The target, a MarR family protein from Gammaproteobacteria: MDGIKSQDLGLLLKLVSLQKREAQGQADNGQKAWPYDWQDWGGEGDESLEWQIRDDFSDEFFPATVYTVRSLESETGIGKSQVSNSLRRCLDVGLAKKDRKSGVPRVNAKRLYEFIVYGAKYVFPAKPGPLVRGIGTSFAAPVLEHRLFSAGEWLPVWPDARGNNKGLEISPLFKTVGHAVRRDPELYALLALVDAIRIGGSREANLAKDLLEKHMDVSE

The starting design, a 67-residue minibinder: SIRDRIRERLEENDSDDFERFEAFVENFRKHFGDDPELFRLFMRVFLSSAGVDDFDDDDLDELFRES

Predicted complex (target, then binder):
């Protein structure tokens, strides 16, 4: 029987991002979603900017089509068959369930948070690797920027040829993380907080746990 | 014992996997009470990540109850 893979965790966090926006009816405007220089990463065509503008103005209707396998593939870069298998695994173990009215997948946010905080560093550990170009994660991401930075330390990054940083490689939860975070700033925040927990420095992990609880809107 | 069987399987792959497993179980027991469903979820995810898939729910329930 297949168990949850690290890619499944990434997809669940994408679902958290979508659920949060659906429940609130708006993007978290004015929050530092992106580094100032993020557009210098990718060159021309700016699909992430179009997404950001569209979502900021679309608070009257939240289409169920954003939860389809096709939309999740487009937004995350995870292939359609992999998305479908991931959703099945998440439904089977109870980390997600189908909404009774709409049929869309919904994350069990409390169970997911508990696994991330108390389990993820043991199951999907992250160790700093070689120096590479990439996208800042953990304390190098905007969600944690200026809260934890120590002078003289190399930044943790996901390897990405268009990334805006040079730093120590952290293996991402899924291979297409660069595609996904360019399209979804809340997902970027969630993934970076999870990496701070996976890497496991006490100060970084404790702050990330507190922020993640708020970002996932976990309630008793 | 289930724990001994898990050790044998994990040591076939990576020498650190069993140390991570023990730390994972210890951390679970420290922070959660009697929650066998959550324990099975955590164990399924850990064991699958290490390529171990030959333990069923009864095995994991027995592991959960070991003193």
């Amino acid at each position: 029987m297949d168990g949850i893979k690290s890619q499944d965790l990434g997809l669940l966090l994408k679902l958290v991002s979508l659920q949060k926006r659906e429940a609130q009816g708006q993007a978290d405007n004015g929050q530092k979603a992106w580094p100032y220089d993020w557009q210098d990463w990718g060159g021309e065509g700016d699909e992430s900017l179009e997404w950001q503008i569209r979502d900021d103005f679309s608070d009257e209707f939240f289409p169920a089509t954003v939860y389809t396998v096709r939309s999740l593939e487009s937004e995350t870069g995870i292939g359609k068959s992999q998305v479908s298998n991931s959703l099945r695994r998440c439904l089977d173990v109870g980390l997600a369930k189908k909404d009774r009215k709409s049929g869309v997948p919904r994350v069990n946010a409390k169970r997911l948070y508990e696994f991330i905080v108390y389990g993820a560093k043991y199951v999907f550990p992250a160790k700093p690797g070689p120096l590479v170009r990439g996208i800042g994660t953990s304390f190098a991401a905007p969600v944690l920027e200026h809260r934890l930075f120590s002078a003289g330390e190399w930044l943790p990054v996901w390897p990405d040829a268009r990334g805006n940083n040079k730093g120590l490689e952290i293996s991402p939860l899924f291979k297409t993380v660069g595609h996904a975070v360019r399209r979804d700033p809340e997902l970027y925040a969630l993934l970076a907080l999870v990496d701070a927990i996976r890497i496991g420095g006490s100060r970084e992990a404790n702050l990330a746990k507190d922020l993640l609880e708020k970002h996932m809107d976990v309630s008793e | 014992s289930i724990r001994d069987r898990i050790r044998e399987r994990l040591e076939e792959n990576d020498s650190d996997d069993f140390e991570r497993f023990e730390a994972f179980v210890e951390n679970f027991r420290k922070h959660f009470g009697d929650d066998p469903e959550l324990f099975r979820l955590f164990m399924r995810v850990f064991l699958s990540s290490a390529g171990v898939d030959d333990f069923d729910d009864d095995d994991l329930d027995e592991l959960f109850r070991e003193s």

The binder's second and third helices face a largely hydrophobic target patch that includes Ile4, Val93, Leu95, Phe115, Tyr118 and Tyr122, with charged Arg111 and Glu114 alongside. All structures, and all verdicts on binding, are computed rather than measured. Each round makes swaps in the baseline, the best binder so far.

With Arg20→Ile, is binding tightened or loosened? Greatly loosened, the prediction says. In the baseline, this second-helix arginine hydrogen-bonds to the backbone of target Tyr122 and rests against Pro125. Isoleucine's side chain cannot make that bond, which may be why the variant has no reliable placement on the target.

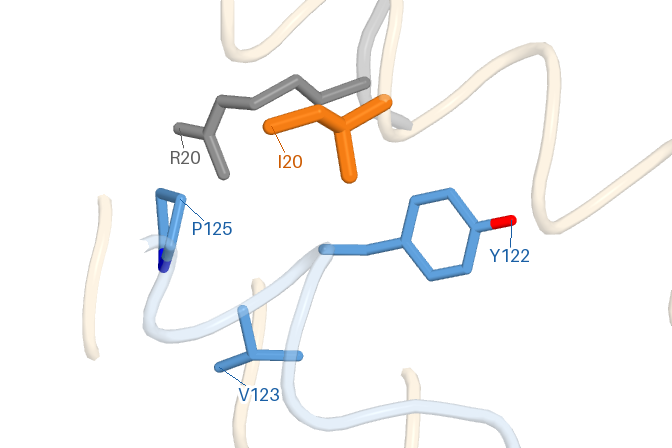
Arg20→Ile, laid onto the baseline pose near target Tyr122, Val123 and Pro125, with the old side chain gray, the new one orange and target residues blue. Throughout, dashed lines are the polar contacts of just the one model drawn; only those that persist from model to model count as bonds in the text.

Is Val45→Leu better, worse or a tie? A predicted tie, so valine stays. From the third helix, valine touches target Ile4, Phe115, Val123 and Phe124. The longer leucine keeps only the first two, and binder Leu41 loses target Leu95, apparently at little cost.

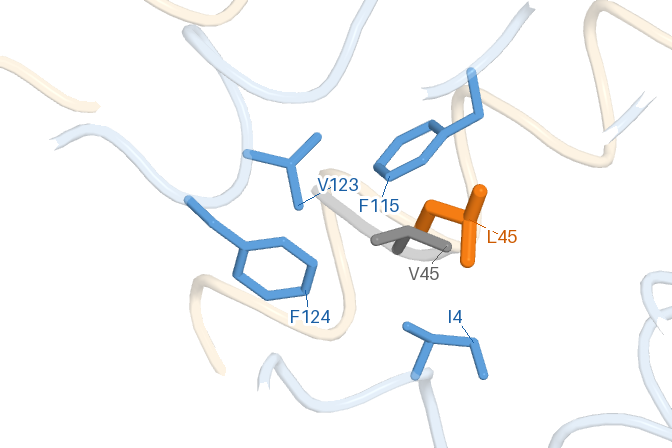
Val45→Leu beside target Ile4, Phe115, Val123 and Phe124.

Would Ser48→Arg bind more weakly than the baseline, or more strongly? More weakly, as modelled. This third-helix position trades contact with target Gly3 for packing and a backbone-to-backbone hydrogen bond with Ile4. Binder Val45 loses its own contact with Ile4, so the bulky arginine may displace a more useful interaction.

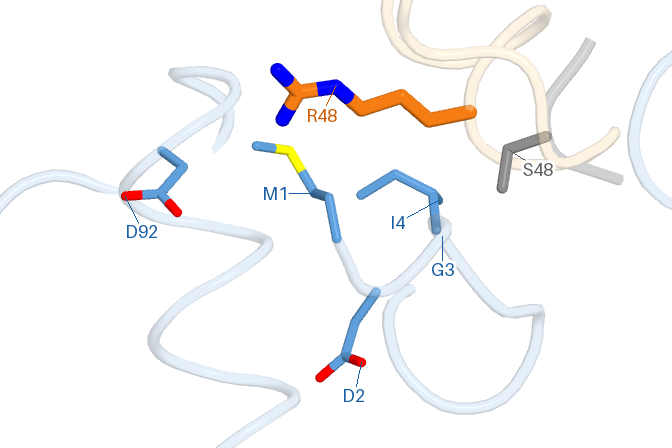
Ser48→Arg with target Met1 through Ile4 and Asp92.

Would Asn27→Phe be a step backward? Yes, predicted binding worsens. Asparagine, on the second helix, hydrogen-bonds to the backbone of target Tyr118 and lies against Tyr122. With phenylalanine the binding arrangement becomes uncertain, suggesting that a large ring is a poor substitute for that small polar link.

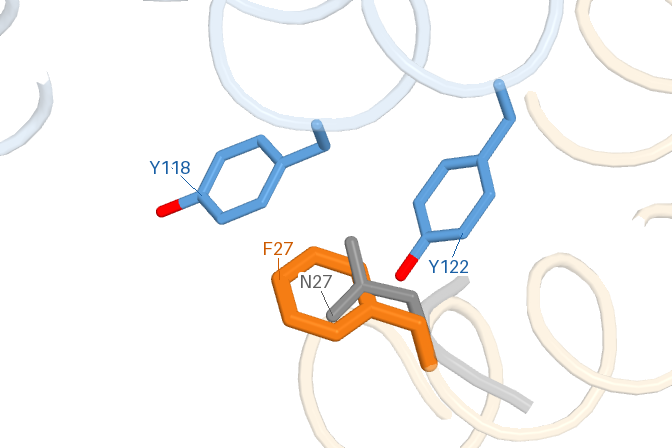
Asn27→Phe near target Tyr118 and Tyr122.

Good or bad for binding: Arg20→Val with Ala23→Val? Very bad, by computation. Both original residues contact target Tyr122, and no dependable complex emerges once they are replaced. Losing arginine's hydrogen bond is again a plausible cause, though crowding at binder position 23 could contribute.

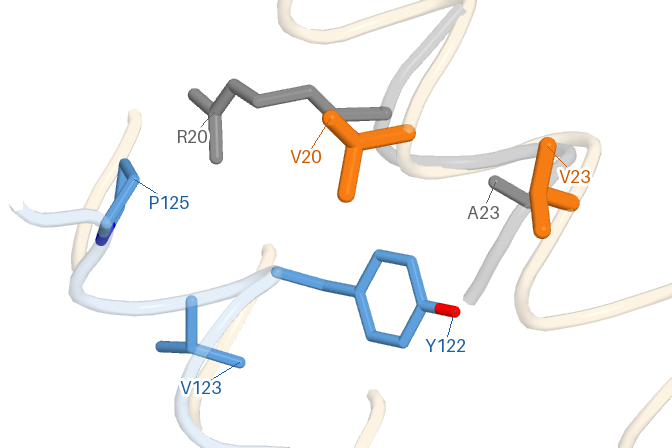
Arg20→Val and Ala23→Val, overlaid on the baseline pose by target Tyr122, Val123 and Pro125.

Is Asp53→Met an improvement or a regression? A predicted improvement, and it becomes the baseline. Aspartate, in a binder loop, only grazes target Met1, whereas methionine packs against Met1 and Asp2. A flexible nonpolar side chain probably covers this end of the target better, and it removes a negative charge near the acidic Asp2.

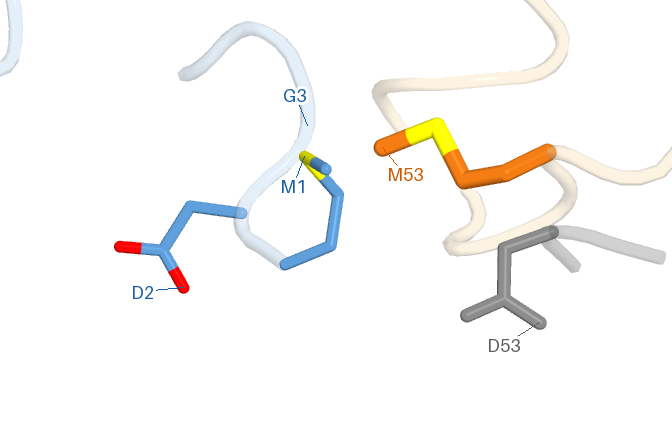
Asp53→Met beside target Met1, Asp2 and Gly3.

With Phe32→Leu and Val45→Leu together, is binding tightened or loosened? Tightened, as modelled, and both swaps carry forward. On the second helix, Leu32 keeps phenylalanine's contact with target Tyr118 but gives up Glu114. Leu45 adds target Leu95 to the Ile4, Val93 and Phe115 that valine touches in this baseline, perhaps filling the hydrophobic patch more fully. Yet Val45→Leu alone ties in the earlier design, so neither swap can claim the credit.

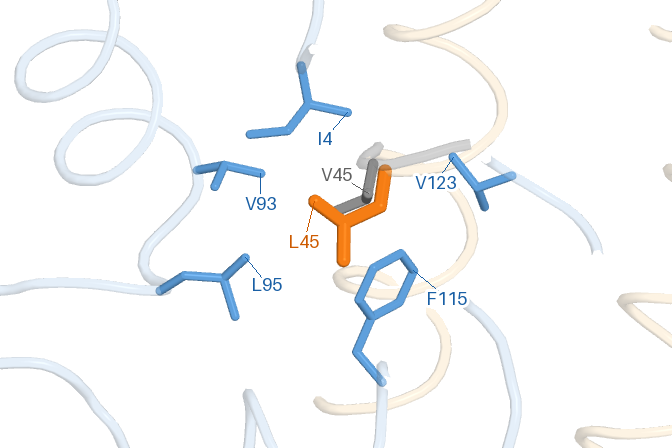
Val45→Leu among target Ile4, Val93, Leu95, Phe115 and Val123.

Which tag fits Phe46→Ala: better, worse or tie? A computed tie, and phenylalanine stays. Its ring reaches from the third helix to target Tyr122 and Val123, while alanine merely brushes Val123. Some other contacts also vanish, but binder Arg20 gains packing with target Tyr122, and binder Phe24 with target Phe115 and Tyr118, which may compensate.

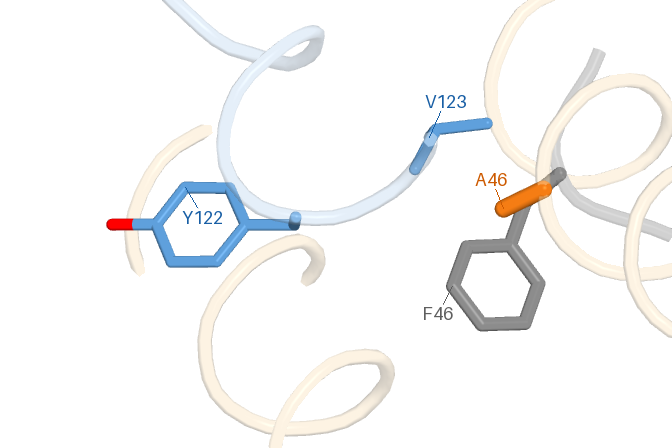
Phe46→Ala next to target Tyr122 and Val123.

Would Phe42→Leu make binding weaker or stronger? Much weaker, in the prediction. This third-helix ring sits against target Glu114, Phe115 and Tyr118, and leucine retains the latter two. Binder Leu38 picks up Glu114, but the binder loses Asn27's hydrogen bond, Asp35's salt bridge to target Arg111 and Phe24's contact with target Val123. The broad ring may help seat both helices.

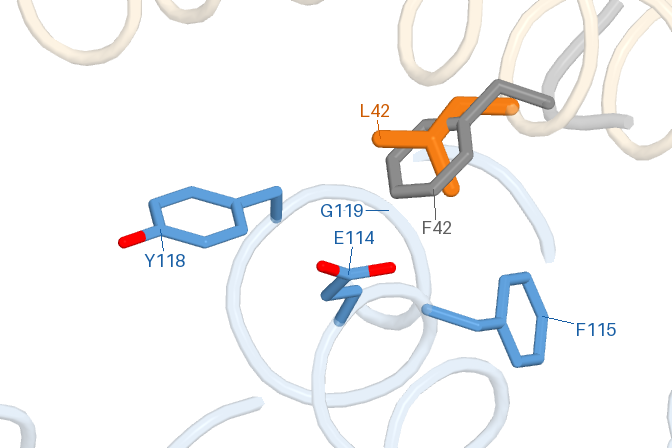
Phe42→Leu with target Glu114, Phe115, Tyr118 and Gly119.

Would Phe24→Val with Ser49→Leu be a step backward? Yes, a large one for predicted binding. Phe24, on the second helix, covers target Gly119, Tyr122 and Val123, while Ser49, on the third, lightly touches Ile4 and Val123. The variant cannot be placed with confidence. Valine may be too short or leucine too bulky, and the pair leaves those possibilities unresolved.

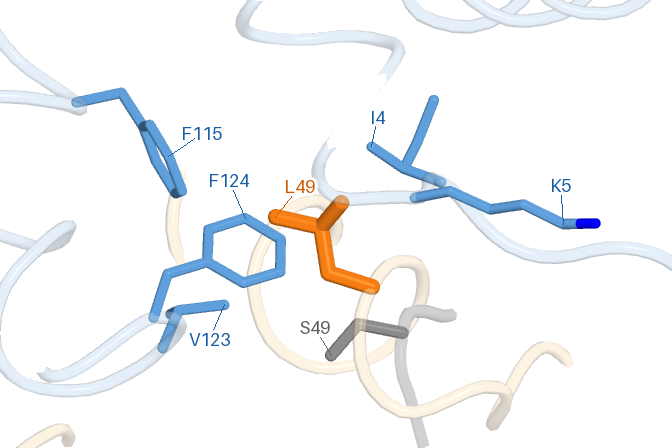
Ser49→Leu near target Ile4, Lys5, Phe115, Val123 and Phe124.

Good or bad: Arg20→Trp with Leu45→Val? Very bad for modelled binding. Tryptophan lies against target Tyr122 but lacks arginine's hydrogen bond and Pro125 contact. Valine keeps target Ile4 and Phe115 while losing Val93 and Leu95, and the salt bridge to target Arg111 passes from binder Asp35 to Glu37. Either swap could be responsible, though the result fits the other losses of Arg20.

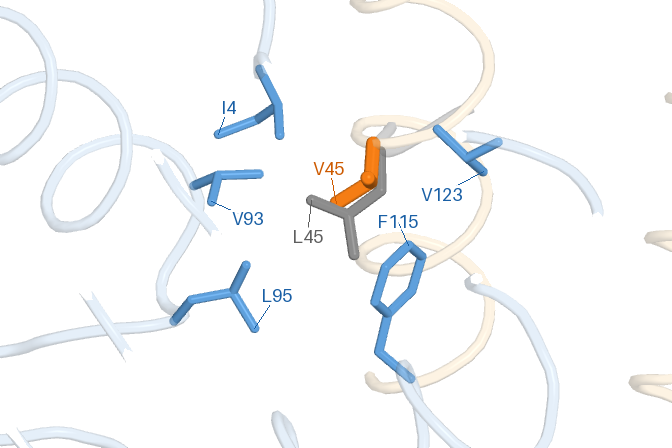
Leu45→Val among target Ile4, Val93, Leu95, Phe115 and Val123.

Is Phe24→Leu an improvement or a regression? An improvement, by computation, and it joins the baseline. Leucine holds target Gly119 and Tyr122 but releases Val123. Meanwhile, binder Leu38 gains target Glu114, and binder Phe42 gains target Gly119. Leucine may let its neighbours settle closer while retaining a reach that valine lacks.

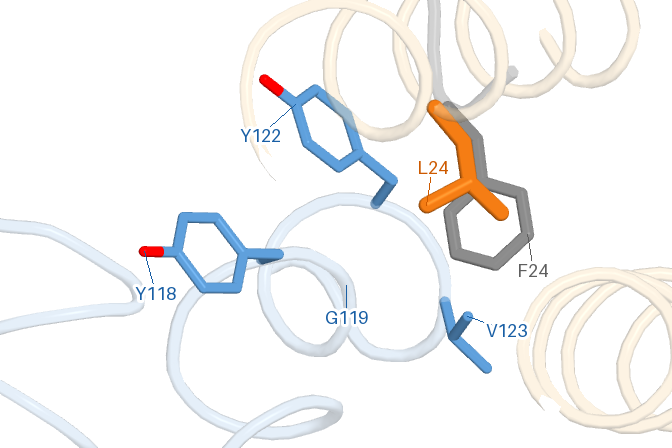
Phe24→Leu beside target Tyr118, Gly119, Tyr122 and Val123.

With Leu38→Lys, is binding tightened or loosened? Seemingly neither in the prediction, so leucine stays. This third-helix leucine leans on target Arg111 and Glu114. Lysine touches only Glu114, adding a salt bridge to it. Lost packing may offset that attraction, since binder Leu41 leaves target Val93 and Leu95, and binder Phe42 leaves Glu114.

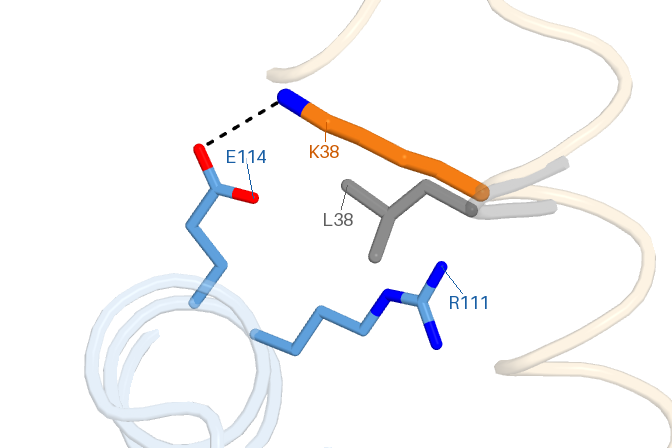
Leu38→Lys with target Arg111 and Glu114.

Better, worse or a tie for Leu41→Ala? Far worse, as computed. Leucine extends from the third helix to target Val93, Leu95 and Arg111, whereas alanine scarcely reaches Val93. Binder Leu45 also loses Val93, so the small side chain probably leaves this hydrophobic spot poorly covered.

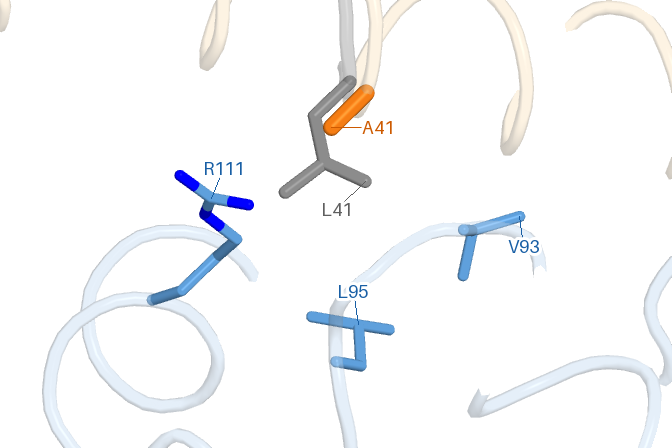
Leu41→Ala near target Val93, Leu95 and Arg111.

Would Val25→Ile with Leu38→Lys bind more weakly or more strongly? Probably neither: predicted binding is roughly equal, and the baseline stands. Neither residue at position 25, on the second helix, makes lasting contact with the target. Lys38 again exchanges leucine's packing for a salt bridge to target Glu114, with no evident net gain.

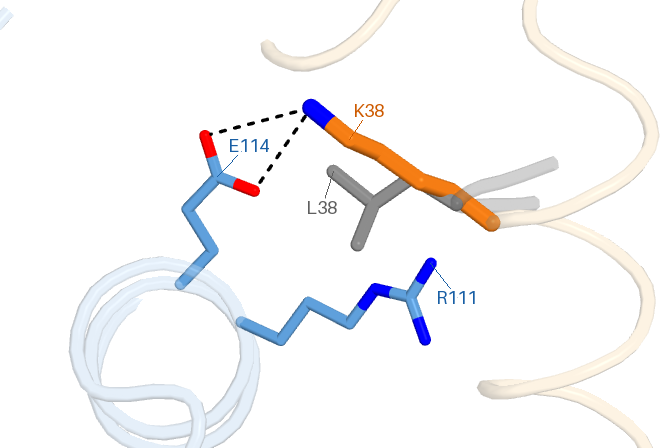
Leu38→Lys, from the paired swap, beside target Arg111 and Glu114.

The best design carries Phe24→Leu, Phe32→Leu, Val45→Leu and Asp53→Met. It has a confidently modelled interface and is predicted to bind far better than the start.

Its sequence: SIRDRIRERLEENDSDDFERFEALVENFRKHLGDDPELFRLFMRLFLSSAGVMDFDDDDLDELFRES

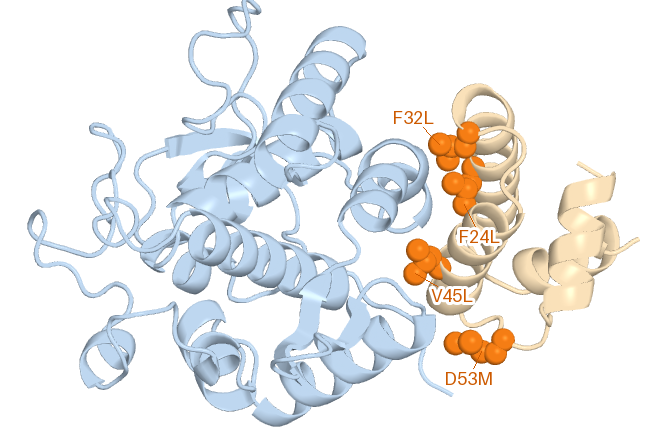
The final complex, with the target pale blue, the binder pale orange and side chains that differ from the start as orange spheres.

So what does this target want from a binder? The predictions favor hydrophobic packing flanked by polar anchors. Binder Arg20 and Asn27 supply hydrogen bonds to the target backbone at Tyr122 and Tyr118. On the third helix, the favored residues are an aromatic Phe42 against target Phe115 and Tyr118, and Leu41 over target Val93 and Leu95. Binder position 24 prefers a medium-sized leucine, position 53 prefers methionine to aspartate, and leucines at 32 and 45 help when introduced together.

Binder positions 25, 38 and 46 tolerate the swaps tried. The predictions argue against replacing either polar anchor with a hydrophobic residue, shrinking Leu41 or Phe42, or putting arginine at position 48.